Designing a minibinder against a tetratricopeptide repeat protein

The target is a tetratricopeptide repeat-containing protein from Actinomycetes, possibly just one domain of it. Its site is a largely hydrophobic surface formed by several helices and a loop. All structures and binding effects described here are inferred by computation, and none has been observed experimentally.

Target sequence: MLTPEFKSGTSSDEGRTLLPSLAAQLTGDPDTARDGFERVFKARKGTHSGDVADVLLGNLLIQSGDPAAALEPLSYTRGRCDGTFAGYAAHLEWHVLIGQDEKERASKVLQ

Starting binder, 64 residues: LTKLQRKAIKSLKKLFRENGIDVDDDEEDDVDDDDVAAMAEAIKKKNPRFLHFVIFLFASASSN

Here is the predicted structure of the unmutated complex.
Amino acid sequence: MLTPEFKSGTSSDEGRTLLPSLAAQLTGDPDTARDGFERVFKARKGTHSGDVADVLLGNLLIQSGDPAAALEPLSYTRGRCDGTFAGYAAHLEWHVLIGQDEKERASKVLQ
Amino acid sequence: LTKLQRKAIKSLKKLFRENGIDVDDDEEDDVDDDDVAAMAEAIKKKNPRFLHFVIFLFASASSN
């Protein structure tokens, strides 16, 4: 008989804490998904898991039709991370700003 | 967790493995494997951008 800890052998920290929220998103419950991403972000703020949750939250907000609310989490992750991960957060943020006709802000995000 | 949520979690794990993300497969569940495979296929067809995004995030987390 297996227990919940059998989930702990791989990328399990992000997978275990974020998979239920992703499942909620995929099964038509974005409010539960949002709450889950927010909880992971708050619980793991300043870590890679928190940054993954933050970007997932930003993406969910864009897809749920609230792109303005995505700016805060995406900007936070962009400022904390570097490399490809920060570039991806910046790309999402850029798309939001372009959609809001904030061309100067969008240009600065990519710089 | 509901049966639907457990199925979705297993389907996501299946998709992660198909895309090279190493995830644990030890969860004991009575979810039908044929249903999991069908849901994984549906996610690939209906949500390809979302799937690609999630795979990217988890692959970045596993890098190094």

At the outset, the binder's first helix lies against target Leu19, Pro20, Leu22, Ala23, Leu26 and Thr27. Its third helix shares Leu22 and Leu26 and extends over target His48, Val52, Val55, Leu56, Asn59, Phe85, Tyr88 and Leu92. Every swap is made in the binder, on the parent sequence, meaning the best design up to that point.

Trial 1. Modeling suggests that with A8I, D26N, I43S and A61Q, the binder keeps about the same affinity. Binder Ile8 meets target Ala23 as alanine does, and binder Asn26 only grazes target Arg16. Binder Ser43 gives up a contact with target Leu26, while Gln61 loses alanine's packing and backbone hydrogen bond to target His48. The binder resettles and picks up other contacts, including a hydrogen bond from its Ser62 to target Asp51, so gains may offset losses. The parent sequence stays.

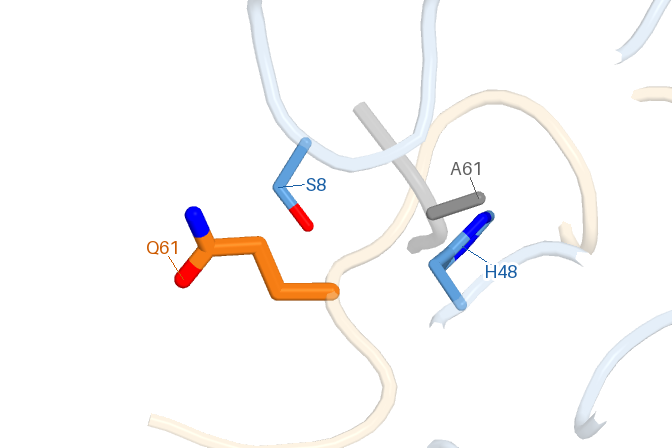
A61Q near target Ser8 and His48, with the old binder laid onto the new pose; in close-ups the old side chain is gray, the new one orange and the target's residues blue. Each close-up shows one of several predicted models, with close polar atoms joined by dashes; the text follows the consensus of the predictions, so the two can differ.

Trial 2. In silico, D24E should leave affinity essentially unchanged. Binder Asp24 sits in a loop and just brushes target Ser8. Glutamate carries the same charge on a longer arm but finds no lasting partner, so little is at stake. The swap is not kept.

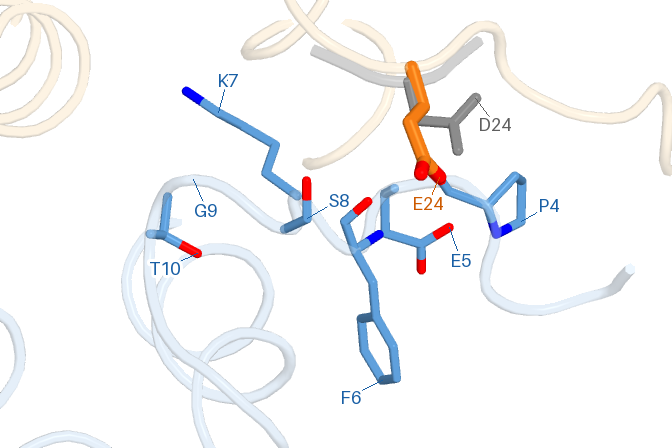
D24E beside the target stretch from Pro4 to Thr10.

Trial 3. S60A, compared with the parent sequence, gives equivalent predicted binding. Binder Ser60, on the third helix, lightly touches target His48 and Phe85, and alanine keeps only the faint Phe85 contact. Binder Ile9 also reaches target Ala23. The serine hydroxyl seems dispensable, but the parent sequence stands.

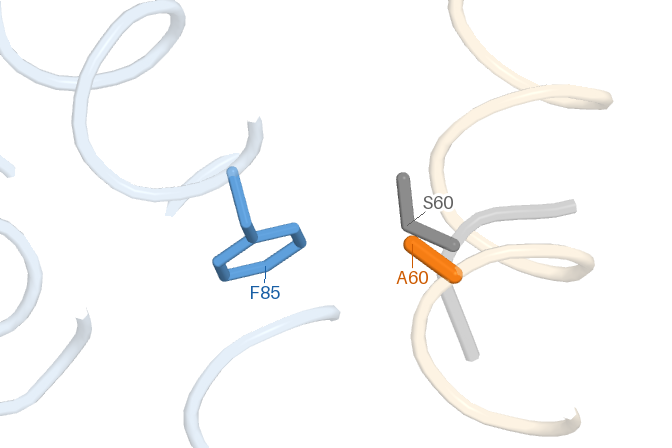
S60A next to target Phe85.

Trial 4. Modeling suggests that the binder retains its affinity with D22E. Binder Asp22, another loop residue, skims target Thr10 and Ser11, whereas glutamate touches nothing consistently. The binder moves somewhat, and its Ile9 slips off target Leu19 at no evident cost. Nothing is carried forward.

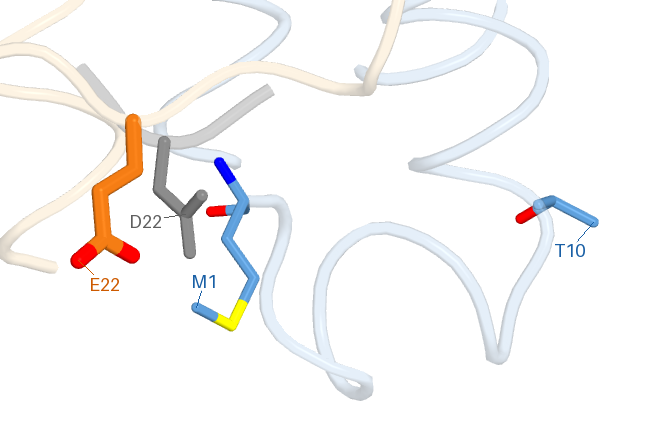
D22E with target Met1 and Thr10.

Trial 5. In silico, I9V should make little difference to affinity. Binder Ile9 covers target Leu19 and Pro20. Valine, one carbon smaller, holds only Leu19, but binder Leu1 takes up Pro20, which may compensate. Isoleucine remains.

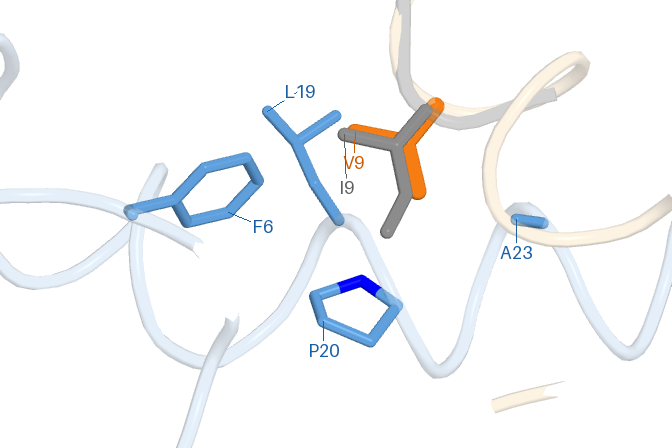
I9V among target Phe6, Leu19, Pro20 and Ala23.

Trial 6. Together, E27R, N47H, L57P and F58S give looser predicted binding than the parent sequence. Binder Leu57 normally nestles among target Val52, Val55, Leu56 and Phe85, and binder Phe58 lies against target Glu14, Gly15, Leu18 and Leu22. The variant docks differently, with its Pro57 on target Leu26 and its Ser58 out of contact. In the binder's loops, position 27 stays clear of the target, and His47 trades a faint touch on target Leu26 for one on Tyr88. Losing two large hydrophobic side chains while putting proline in a helix is the likely problem, though no swap is tested alone. All four are dropped.

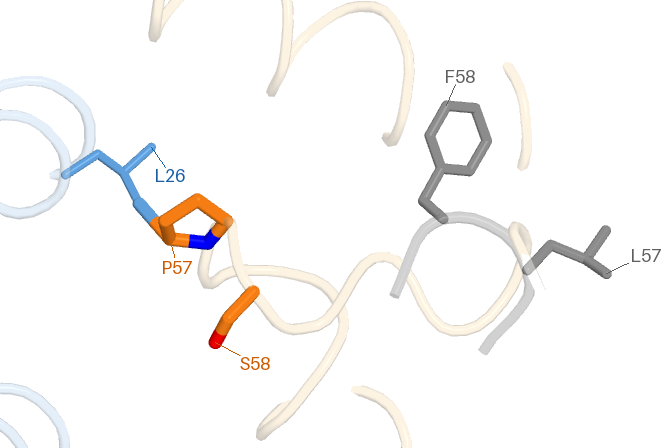
L57P and F58S with target Leu26, the old binder laid onto the new pose.

Trial 7. Modeling suggests that with D22E, D24E, F56S and S60A, the binder gains a great deal of affinity. Binder Glu22 stays free, but Glu24 now forms a salt bridge with target Arg16. Binder Ser56 keeps phenylalanine's contact with target Tyr88 and releases Thr84. As the binder adjusts its position, its Ala60 and Ala61 settle against target Phe85, its Leu57 reaches target Tyr88, and its Phe58 reaches target Val52. Removing a bulky ring may let the third helix seat better. However, although the other three swaps are each neutral alone, F56S is never isolated, so the credit belongs to the combination. This becomes the parent sequence.

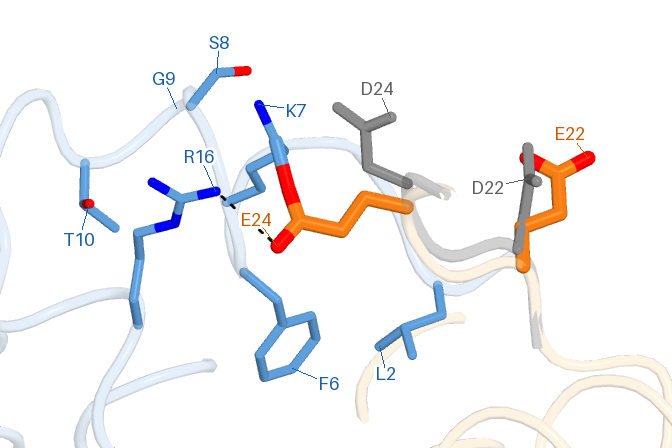
D24E and D22E near target Phe6, Ser8, Thr10 and Arg16.

Trial 8. In silico, I9R should not appreciably alter affinity. Binder Arg9 lies across target Leu19 and Pro20 just as isoleucine does, presumably using the hydrocarbon part of its side chain. Binder Gln5 gains a hydrogen bond to target Asp29, while binder Phe53 loses target Tyr88 and Leu92. The swap is set aside.

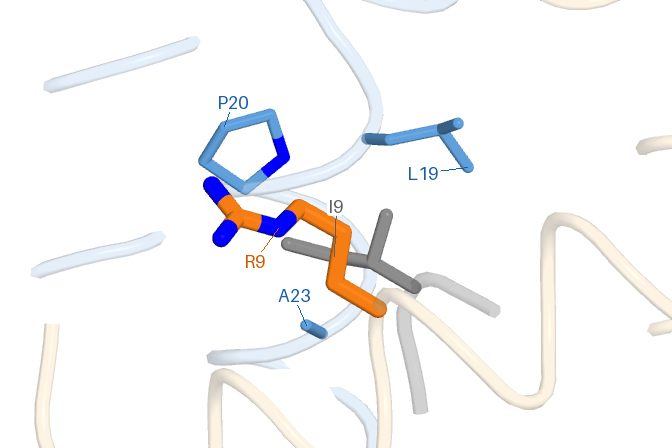
I9R against target Leu19, Pro20 and Ala23.

Trial 9. F16L, I21F, E24T and F58W, compared with the parent sequence, produce weaker predicted binding. Binder Leu16 scarcely reaches target Leu19, which phenylalanine covers. Binder Phe21 loses target Leu2, and Thr24 cannot form the salt bridge to target Arg16. Binder Trp58 rests on target Leu19, leaving the pocket of target Phe6, Leu18, Leu22 and Val52, perhaps because it is too big. Any of these losses could contribute, and none of the swaps is kept.

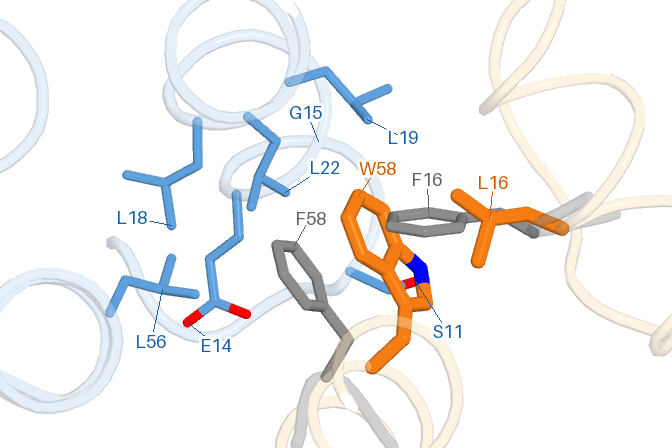
F58W and F16L around target Leu18, Leu19, Leu22 and Leu56.

Trial 10. Modeling suggests that with Q5H, I43R, F53T and A61Q, the binder loses much of its affinity. The variant cannot be placed reliably, so its contacts are unknown. In the parent sequence, binder Gln5 is peripheral, but Ile43 meets target Leu26, Phe53 meets target Asn59, Tyr88 and Leu92, and Ala61 meets target Phe85. Making three nonpolar contact residues polar or charged plausibly costs too much packing. The parent sequence is unchanged.

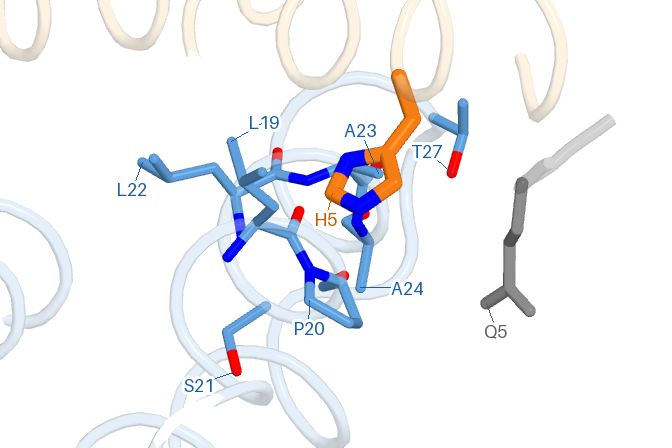
Q5H near target Ala23, Ala24 and Thr27, with the variant laid onto the earlier design's pose.

Trial 11. In silico, V54P should lower affinity sharply. Binder Pro54 keeps valine's contact with target Leu22 and even adds Leu56, but binder Phe58 comes off target Leu22. Proline has no backbone amide hydrogen to donate, so it probably distorts the third helix, which carries much of the interface. Valine stays.

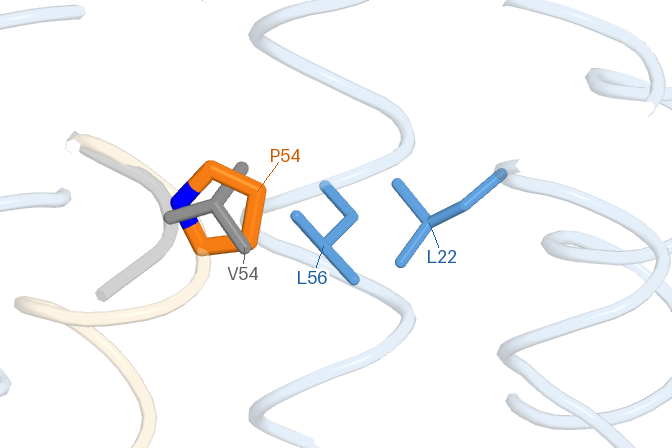
V54P beside target Leu22 and Leu56.

Trial 12. A8V, compared with the parent sequence, produces tighter predicted binding. Binder Ala8 touches only target Ala23, while valine's two extra methyl groups also reach Leu26, apparently filling a small hydrophobic gap. Isoleucine here in trial 1 does not reach Leu26, though that comes with other swaps and a shifted pose. The salt bridge from binder Glu24 to target Arg16 disappears, which suggests it is not essential. A8V joins the parent sequence.

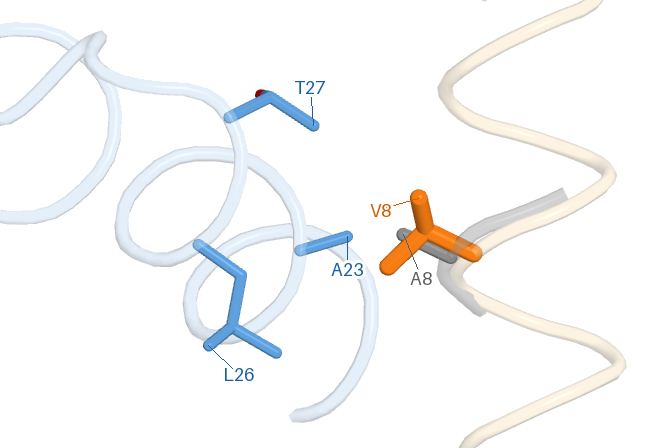
A8V facing target Ala23, Leu26 and Thr27.

Trial 13. Modeling suggests that with E22D, E24D, A61T and N64L, the binder loses affinity. The two binder aspartates make only glancing contacts, with target Ser11, Ser8 and Arg16. Binder Thr61 trades target Phe85 for His48 and Val52, and binder Leu64 rests on His48, which asparagine merely brushes. Elsewhere, binder Leu12 loses target Leu22 and binder Ala60 loses target Tyr88. Giving up Phe85 may matter, but the contacts do not single out a cause. The set is discarded.

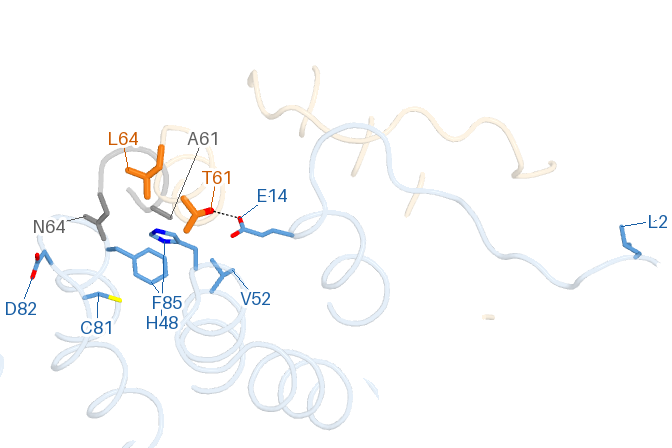
A61T and N64L near target His48, Val52, Asp82 and Phe85.

Trial 14. In silico, F53R should reduce affinity greatly. The ring of binder Phe53 lies against target Asn59, Tyr88 and Leu92, and arginine replaces all of that with a hydrogen bond to Asn59. A charged, flexible side chain seems a poor substitute on this mostly nonpolar patch. Phenylalanine is retained.

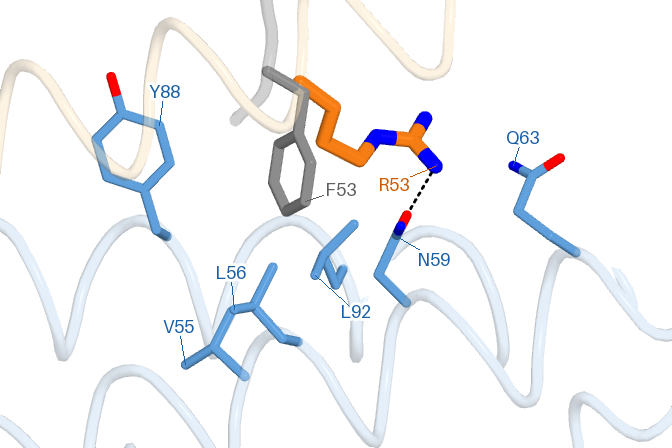
F53R among target Val55, Asn59, Tyr88 and Leu92.

Trial 15. I9F, compared with the parent sequence, gives much looser predicted binding. Binder Phe9 still touches target Leu19 and Pro20, and binder Leu1 and Gln5 even gain contacts, so the contacts do not explain the drop. Since valine and arginine are both tolerated in earlier parent sequences, the trouble may be the ring's rigid bulk. The swap is not adopted.

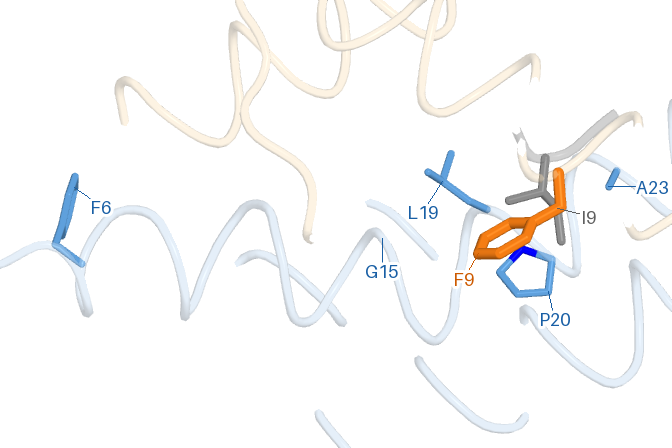
I9F with target Gly15, Leu19, Pro20 and Ala23.

Trial 16. Modeling suggests that the binder gains affinity with A61L. Binder Ala61 reaches only target Phe85, whereas leucine spans His48, Val52 and Phe85, and binder Asn64 also settles against His48. Binder Leu12, Phe58 and Ala60 lose target Leu22, Val52 and Tyr88, respectively. Leucine appears long and nonpolar enough to fill this recess, which the glutamine of trial 1 only grazes and the threonine of trial 13 only partly covers. The swap is kept.

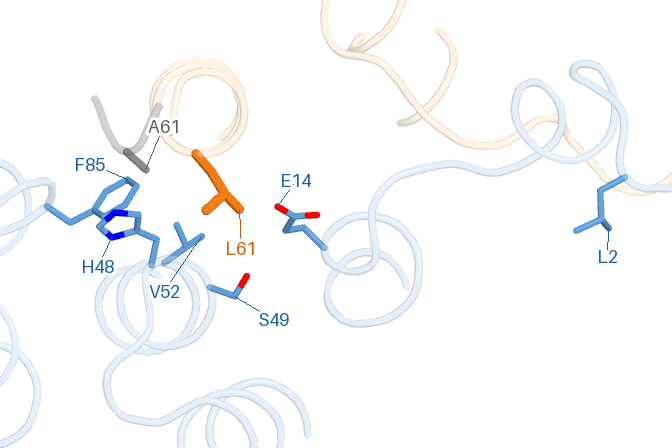
A61L among target His48, Val52 and Phe85.

The best design overall carries A8V, D22E, D24E, F56S, S60A and A61L. It is predicted to bind far better than the starting binder, and its modeled interface is confident.

Final sequence: LTKLQRKVIKSLKKLFRENGIEVEDDEEDDVDDDDVAAMAEAIKKKNPRFLHFVISLFAALSSN

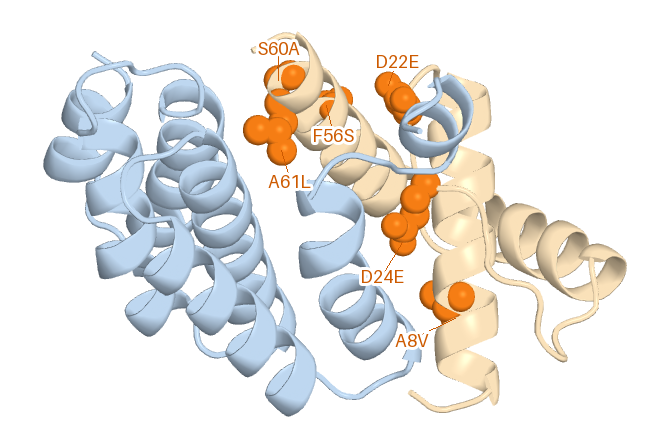
The whole final complex, with the target pale blue, the binder pale orange and side chains that differ from the start as orange spheres.

For this target, the predictions favor two intact helices presenting well-fitted hydrophobic side chains. On the binder's first helix, that means valine at 8 against target Ala23 and Leu26, and a nonaromatic residue at 9 by target Leu19 and Pro20. Binder Leu4, Leu12, Lys13 and Phe16 complete that face, though none is varied alone.

On the binder's third helix, they favor Phe53 against target Asn59 and Tyr88, Val54 against target Leu22, and Leu61 in the recess of target His48, Val52 and Phe85. Binder Phe50, never varied, covers target Leu22, Gln25 and Leu26. Evidence from combined swaps also supports binder Leu57 on target Val52, Val55, Leu56, Phe85 and Tyr88, binder Phe58 on target Leu18 and Leu22, and small residues at binder positions 56 and 60.

The modeling argues against proline in the third helix, arginine at 53 and phenylalanine at 9, and less directly against serine or tryptophan at 58. Choosing between aspartate and glutamate at binder loop position 22 or 24 makes little predicted difference by itself.